Designing an antibody against a Streptomyces helix-turn-helix protein

The target was a DNA binding HTH domain-containing protein from Streptomyces griseoruber: MPSEDIRELVTALAPRPAPGQPPLTWTLDALRALERHPWAGNVTELAHLVRALAEHRRATGPVRRAELPDPVREGPASRPLSPTEHAERAAILEALHAHGGNRARTAAALGIARATLYRKLRGYRV

The starting antibody Fv, numbered sequentially along each chain, was: VH: EVQLEESGGGLVTPGGSLRLSCAASGYTFSDTAMSWVRQTPEKRLEWVAFISADSSLKSYPDTVKGRFTISRDDAKNTLYLQMSSLQSEDTAMYYCTRLENDRDDYWGRGTTLTVSS VL: QAVVTQESALTTSPGETVTLTCRSSTGAITEDHTVNWVQEKPDHLFTGLIGADNKRSAGVPVRFSGSLIGGKAALTITGAQTEDEAIYFCALLFVIFPVFGGGTKLTVL

Computed backbone of the complex, before any changes:
């Protein structure tokens, strides 16, 4: 999902605030964490998160990154990586470096689809 | 129509060296990454080497790193595996492979390496 | 150090539906993973069956299908035939290197 879509989606998905409650707003760090999460390719998962925050949140002010659930708050690159995942990430970075950061050429050289490379880069926050 | 044919296997004593070759045809060899995979006598499949399409990346598992070198000659449509310091655990059938996620996988028929006293 | 685990052996009969599974020690296999299925027949004949996004390779019979079930990758043979007797390997692809399972010997009686 493109990152611009996430910011527009969270505004659209936010329920109308109850009387006396301020509308839901987000810190930049929170928005970036939402944008980096893969969302399994559907809007329903994001909507559930936004609704849960609107209904159950006790903090005031903008939603902070620390308030997000672990998978979203931490992002894939911030969690401990297995030795195999470390090896995969290292290979991707080495291939990118060899191709000056050109993702299309990197994917071609590695023998993978561009969509696969992009998904791996997103998952590893590269 | 894609064909991969390995050659160069044989009997080698421990510590010896051998070079495997893989002749490729039926596709544009220079556009694809290639790998060597081996099947042990216990029928286990193990990856042993990877080379990117442009040779800018070569990778190996720790078990063969420093002993095996993958290379390619795109003018001859040929993939190579140079093996040195061979050990009995290297005894296997060796396959060259094209394992790509958006194209069909292809395997050669394999060539046998036996490392024995 | 991912370990990929498969059933060691399964037995089925012609016409029956059989499902082989593939599990990763590092966690659930999801749509974000690339899983390949490869068939080995005598003598050392390896044929790719299923690639990324569970796509069947060209020429592979439609009775073979790949899926994700309960965090495992699955290969289903719908209406097994005697020629399907083989060893089936799954591979979890980590960009440049596959991690293979131990293989499932399928017997078709």
């Amino acid at each position: 999902m493109p990152s611009e879509d996430i910011r527009e989606l969270v505004t659209a998905l936010a329920p109308r605030p109850a009387p006396g409650q301020p509308p839901l707003t987000w810190t930049l760090d929170a928005l970036r964490a939402l944008e980096r999460h893969p969302w399994a390719g559907n809007v329903t998962e994001l909507a559930h998160l936004v609704r849960a925050l609107a209904e159950h949140r006790r903090a005031t002010g903008p939603v902070r990154r620390a308030e997000l659930p672990d998978p979203v708050r931490e992002g894939p690159a911030s969690r401990p990586l297995s030795p195999t995942e470390h090896a995969e990430r290292a290979a991707i970075l080495e291939a990118l470096h060899a191709h000056g950061g050109n993702r299309a050429r990197t994917a071609a050289a590695l023998g993978i689809a561009r969509a696969t490379l992009y998904r791996k880069l997103r998952g590893y926050r590269v | 129509e894609v064909q991969l044919e390995e050659s160069g296997g044989g009997l080698v004593t421990p510590g010896g060296s051998l070079r495997l070759s893989c002749a490729a045809s039926g596709y544009t060899f220079s556009d694809t990454a290639m790998s060597w995979v081996r099947q042990t006598p216990e029928k286990r499949l193990e990856w042993v080497a990877f080379i990117s399409a442009d040779s800018s990346l070569k990778s190996y598992p720790d078990t063969v790193k420093g002993r095996f070198t993958i290379s390619r000659d795109d003018a001859k449509n040929t993939l190579y595996l140079q093996m040195s310091s061979l050990q009995s655990e290297d005894t296997a059938m060796y396959y060259c492979t094209r394992l790509e996620n958006d194209r069909d996988d292809y395997w050669g028929r394999g060539t046998t390496l036996t490392v024995s006293s | 150090q991912a370990v990929v685990t498969q059933e060691s052996a399964l037995t089925t009969s012609p016409g029956e539906t059989v499902t082989l599974t593939c599990r990763s020690s590092t966690g659930a296999i999801t749509e974000d993973h690339t899983v390949n299925w490869v068939q080995e027949k005598p003598d050392h004949l390896f044929t790719g069956l299923i690639g990324a996004d569970n796509k069947r390779s060209a020429g592979v019979p439609v009775r073979f299908s790949g899926s994700l079930i309960g965090g495992k990758a699955a290969l289903t043979i719908t209406g097994a035939q005697t020629e399907d007797e083989a060893i089936y390997f799954c591979a979890l692809l980590f960009v440049i290197f596959p991690v293979f399972g131990g293989g499932t010997k399928l017997t078709v009686l």

All structures and changes in binding described here were computed, and none was measured in the lab.

The first candidate combined heavy-chain L99I + light-chain P98A, in the two CDR3 loops, where neither original residue touched the target consistently. It underperformed the starting design in silico, so the start remained the working design. Heavy-chain I99 reached target G111, and light-chain D53 gained a salt bridge to target R119. However, heavy-chain S52 left target A109, and light-chain A2 lost its hold on target T84. Removing a proline may have loosened CDR-L3, though the two effects could not be separated.

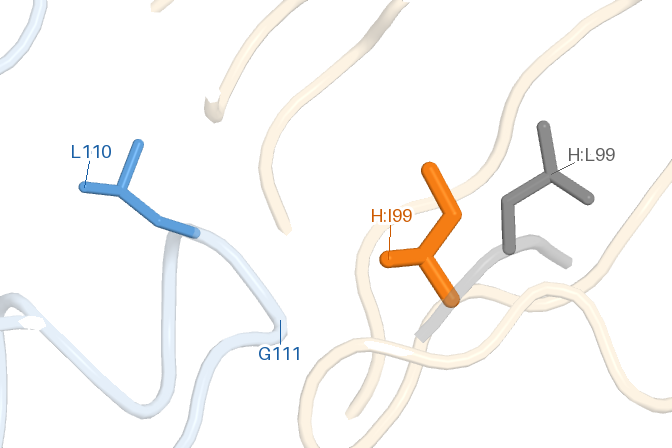
Heavy-chain L99I near target L110 and G111, with the old side chain gray, the new one orange and target residues blue. These views use one predicted model apiece and draw its polar contacts as dashes; a bond that most other predictions lack is treated as absent in the text.

Next came heavy-chain N101W + light-chain F94N + light-chain V95I. N101 had rested on target I112, and F94 on target T84 and E88. V95 had nestled among target E88, I92, L110, I112 and K120, with its backbone hydrogen-bonded to E88. The combination was predicted to be severely damaging and was dropped. No reliable pose emerged, so there were no new contacts to read. Crowding around target I112 and the loss of an aromatic ring were both plausible causes.

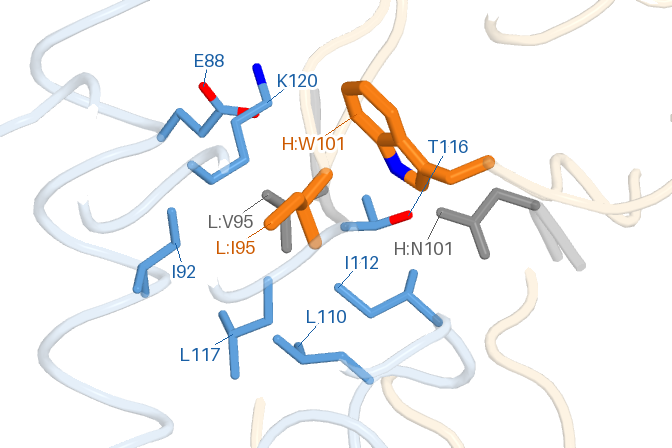
Light-chain V95I and heavy-chain N101W, with target residues including E88, I92, L110, I112 and K120.

In heavy-chain E100L + light-chain I96A, the glutamate had lain against target G111 and the isoleucine against target A91. This candidate outperformed the start in silico and became the working design. L100 still covered G111, while A96 only grazed A91. Glycine offers no side chain to pair with a charge, so leucine may have been cheaper to bury there than glutamate. The smaller alanine might also have let CDR-L3 settle more comfortably.

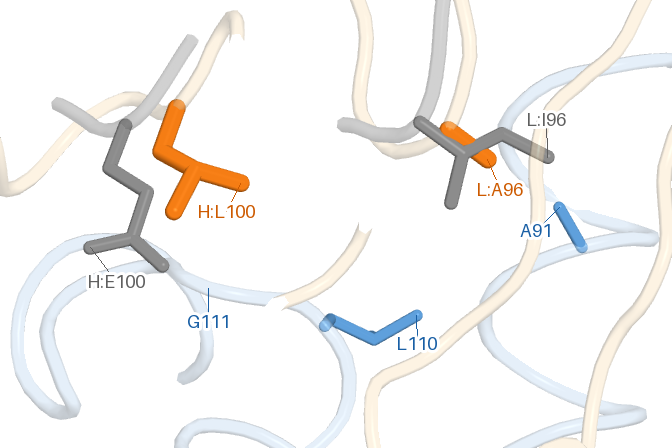
Heavy-chain E100L and light-chain I96A with target A91, L110 and G111.

The following candidate made heavy-chain A53G + S56G + N101D. In CDR-H2, A53 had packed against target A109 and shared a backbone hydrogen bond with it, while S56 skimmed target E94, A98 and H99. N101 had touched target I112 and bonded to the backbone of target G111. The set was expected to reduce affinity and was not kept. D101 added hydrogen bonds to target T116 and the A113 backbone, but G53 kept only its backbone bond. Lost packing and a floppier, glycine-rich loop may have outweighed the polar gains.

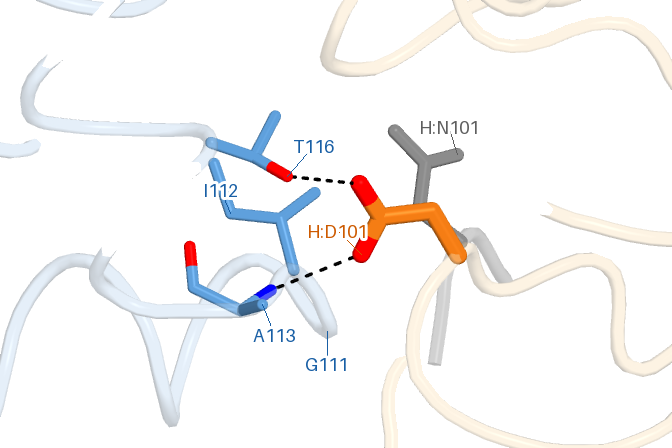
Heavy-chain N101D with target G111, I112, A113 and T116.

Heavy-chain S52A + light-chain D53T changed a serine that sat against target A109 and a CDR-L2 aspartate with no regular partner. The pair was predicted to be advantageous, and both entered the working design. A52 stayed on A109 and T53 made no lasting contact, while heavy-chain N101 lost its backbone bond to target G111. A methyl group plausibly suits a neighbouring alanine better than a hydroxyl, which is costly to strip of water, but the contacts alone did not explain the gain.

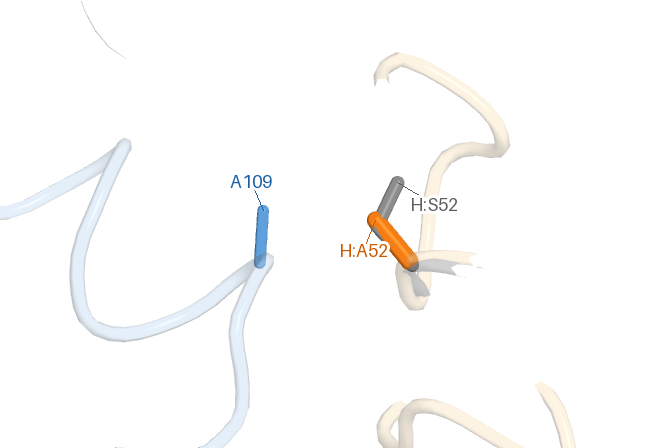
Heavy-chain S52A beside target A109.

Light-chain D32Q + F94H came next. D32, in CDR-L1, had lain along target R119, forming a salt bridge and a backbone hydrogen bond, and F94 had covered target T84 and E88. The candidate underperformed badly in silico and was set aside. Neutral Q32 merely brushed target R119 and K120, whereas H94 kept the phenylalanine's partners. The missing charge pair was the visible loss, although the smaller, more polar ring may also have packed less well.

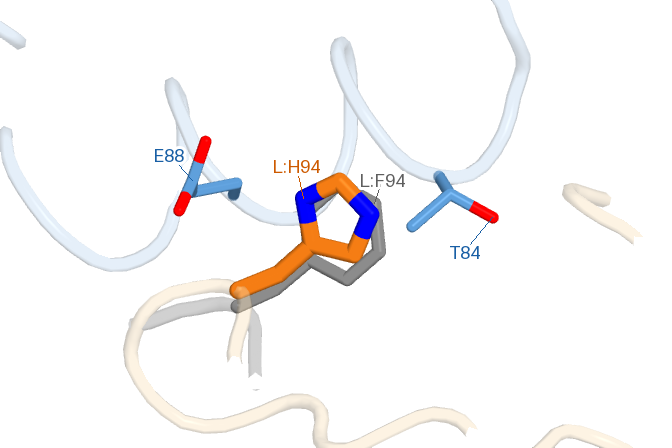
Light-chain F94H with target T84 and E88.

Heavy-chain D31E + L99I + R103S altered CDR-H1 and CDR-H3 residues that had no persistent contact with the target. The substitutions were predicted to be tolerated, without a clear gain, and the working design stayed as it was. None of the new side chains engaged the target either, which probably explained the flat result.

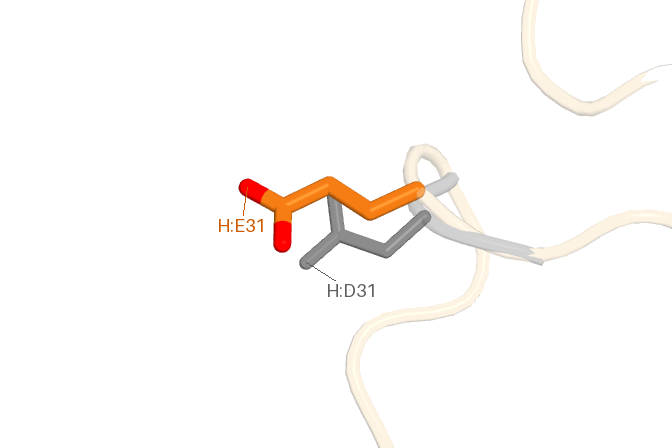
Heavy-chain D31E, with no target residue close enough to be drawn.

In heavy-chain L57T + N101R, the CDR-H2 leucine had leaned on the target helix at A91 and E94, and the asparagine on target I112. This pair was expected to hurt binding and was discarded. The shorter T57 made only glancing contact with target A91, E94, A95 and L110. R101 still touched I112 but brought its positive charge near target K120. Thinner packing and charge repulsion could each have contributed.

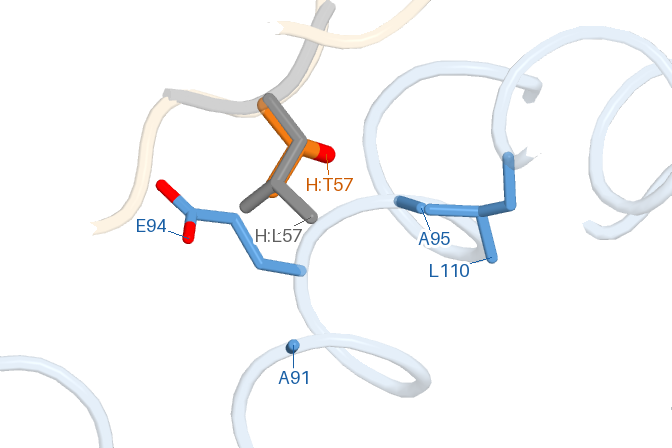
Heavy-chain L57T with target A91, E94, A95 and L110, the old binder laid onto the new pose.

Heavy-chain D102N + light-chain F97H replaced an aspartate at the fringe of target G111, I112 and A113, and a phenylalanine spread over target T84, A87 and E88. The candidate performed on a par with the working design in silico and was not adopted. H97 retained only T84, and light-chain D32 packed less against target R119. Meanwhile N102 settled onto G111 and I112, light-chain Q1 hydrogen-bonded to T84, and light-chain T26 reached target R79 and E85. The gains and losses may have cancelled.

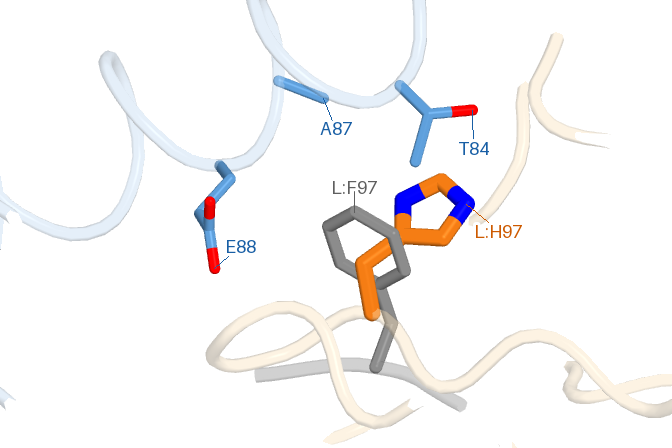
Light-chain F97H with target T84, A87 and E88.

Light-chain F94M + F97A exchanged both CDR-L3 phenylalanines, which had shared target T84 and E88, with F97 also reaching target A87. The change was expected to reduce affinity sharply and was rejected. M94 kept its predecessor's partners and added target E85, and heavy-chain N101 regained its backbone bond to target G111, but A97 fell out of contact. A flexible methionine and a small alanine probably could not replace the broad surface that the rings had laid on this helix.

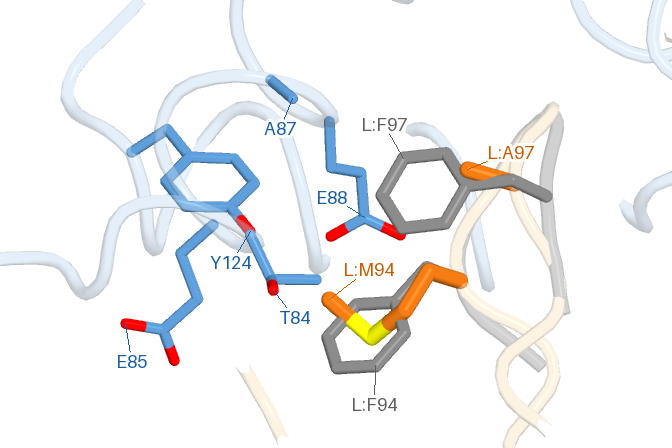
Light-chain F94M and F97A with target T84, E85, A87, E88 and Y124.

Heavy-chain L100S + light-chain V95W changed the leucine on target G111 and the valine enclosed by target E88, I92, L110, I112 and K120. The prediction was that they would be highly damaging, and neither was retained. The complex could not be modelled with confidence. Tryptophan was probably too bulky for the valine's niche, in keeping with the earlier loss of the pose in the candidate carrying isoleucine there. Neither enlargement was tested alone, however, and here serine also removed nonpolar surface.

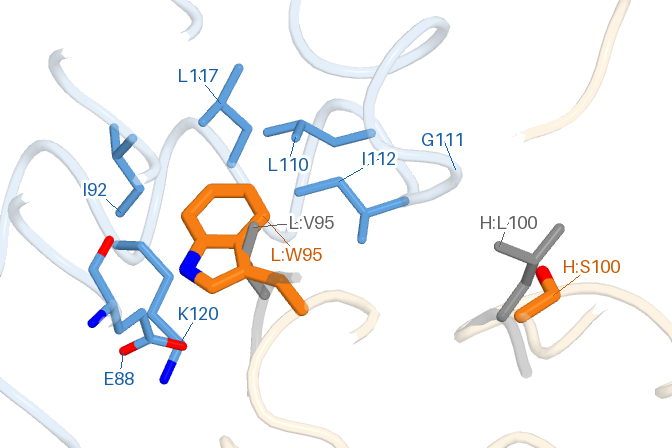
Light-chain V95W and heavy-chain L100S, with target residues including E88, I92, L110, G111, I112 and K120.

Another candidate joined heavy-chain S56L + light-chain D32E + light-chain F97Y. S56 had skimmed target A98, H99 and A109, D32 had paired with target R119, and F97 had covered target T84, A87 and E88. It underperformed in silico, leaving the working design unchanged. L56 packed against A98 and H99, but Y97 lost E88. E32 still touched R119, yet formed neither the salt bridge nor the backbone bond. Because glutamate kept the charge, this suggested that the pairing also depended on aspartate's shorter reach.

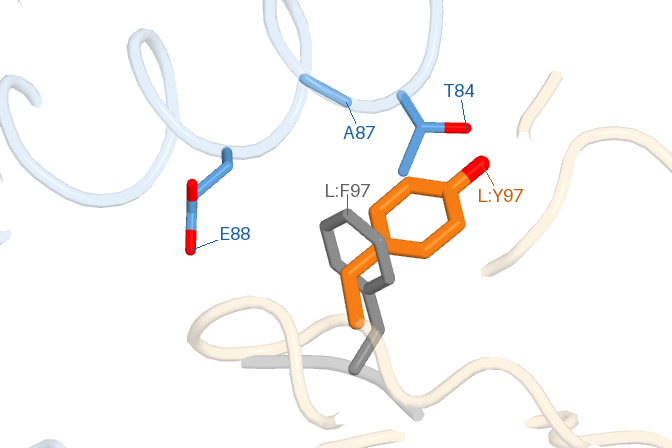
Light-chain F97Y with target T84, A87 and E88.

Heavy-chain D31E + light-chain E31T + light-chain F94V altered two CDR1 residues without stable contacts, along with the ring on target T84 and E88. Together they were expected to hurt binding greatly, and they were not carried forward. Heavy-chain E31 stayed clear of the target, light-chain T31 grazed target R119, and V94 still touched T84 and E88. D31E had already appeared in a tolerated candidate, whereas every candidate lacking F94 had fared very poorly. Losing the ring was thus the likeliest cause, though removing an acid near R119 could have added to it.

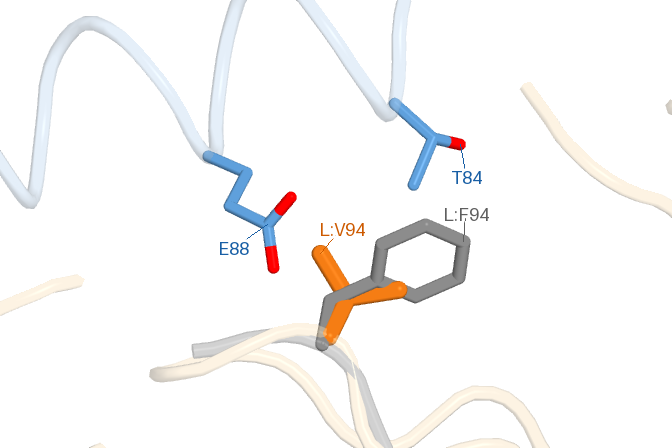
Light-chain F94V with target T84 and E88.

Heavy-chain T32S + L99I + D104M involved CDR-H1 and CDR-H3 residues that had not steadily touched the target. The trio was expected to enhance affinity and joined the working design. Only I99 made direct contact, on target G111. Nearby, heavy-chain N101 and D102 formed backbone hydrogen bonds with G111, and D102 also bonded to the backbone of target A113. Some packing was lost, between N101 and target I112, light-chain A2 and target T84, and light-chain D32 and target R119. CDR-H3 appeared to have reseated on the target loop. Since L99I had brought no gain in its earlier combinations, the benefit probably depended on the residues around it.

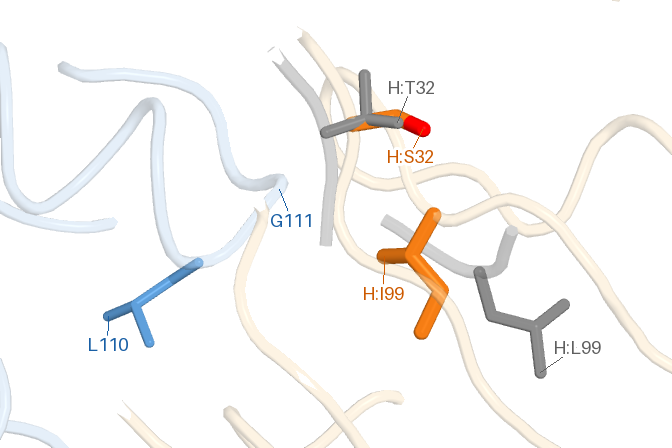
Heavy-chain L99I and T32S with target L110 and G111, the old binder laid onto the new pose.

In heavy-chain F50L + heavy-chain A52P + light-chain T34K, F50 had rested on target L110 and A52 on target A109, while T34 lay at the edge of target T116 and K120. This candidate fell far below the working design in silico and was abandoned. It gave no trustworthy pose, so any explanation was tentative. Proline could have distorted CDR-H2, leucine could have covered L110 less fully, and the new lysine could have been repelled by K120.

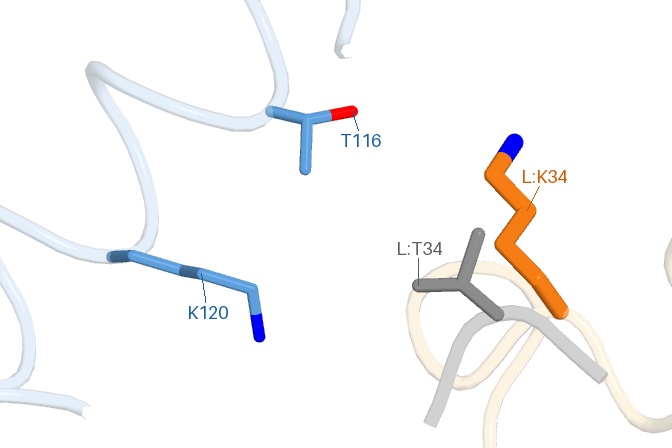
Light-chain T34K with target T116 and K120.

The best design overall carried heavy-chain T32S + S52A + L99I + E100L + D104M and light-chain D53T + I96A. It far outperformed the start in silico, with a confidently modelled interface.

Its sequence was: VH: EVQLEESGGGLVTPGGSLRLSCAASGYTFSDSAMSWVRQTPEKRLEWVAFIAADSSLKSYPDTVKGRFTISRDDAKNTLYLQMSSLQSEDTAMYYCTRILNDRMDYWGRGTTLTVSS VL: QAVVTQESALTTSPGETVTLTCRSSTGAITEDHTVNWVQEKPDHLFTGLIGATNKRSAGVPVRFSGSLIGGKAALTITGAQTEDEAIYFCALLFVAFPVFGGGTKLTVL

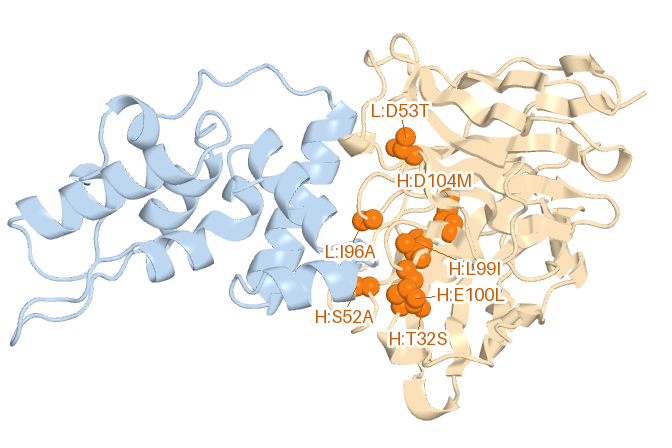
The whole final complex, with the target pale blue, the binder pale orange and side chains that differ from the start as orange spheres.

Although no substitution was tested alone, the predictions favored a consistent set of features. In the light chain, they favored a compact valine at 95 among target I92, L110, I112 and K120, with its backbone bonded to E88. They also favored phenylalanine at 94 on target T84 and E88, a ring at 97, a small residue at 96, and aspartate at 32 to pair with target R119.

In the heavy chain, they favored F50 on target L110, alanines at 52 and 53 against target A109, and leucine at 57 on target E94. D54, hydrogen-bonded to target H99, was never varied. The target loop from G111 to A113 was best met by nonpolar residues at heavy-chain 99 and 100, followed by the small polar N101 and D102, which bonded to its backbone.

The predictions argued against enlarging light-chain V95, replacing light-chain F94 or D32, stripping the ring from light-chain 97, putting glycine or proline into CDR-H2, and placing positive charge near target K120. They favored preserving these core contacts while adjusting the residues beside them.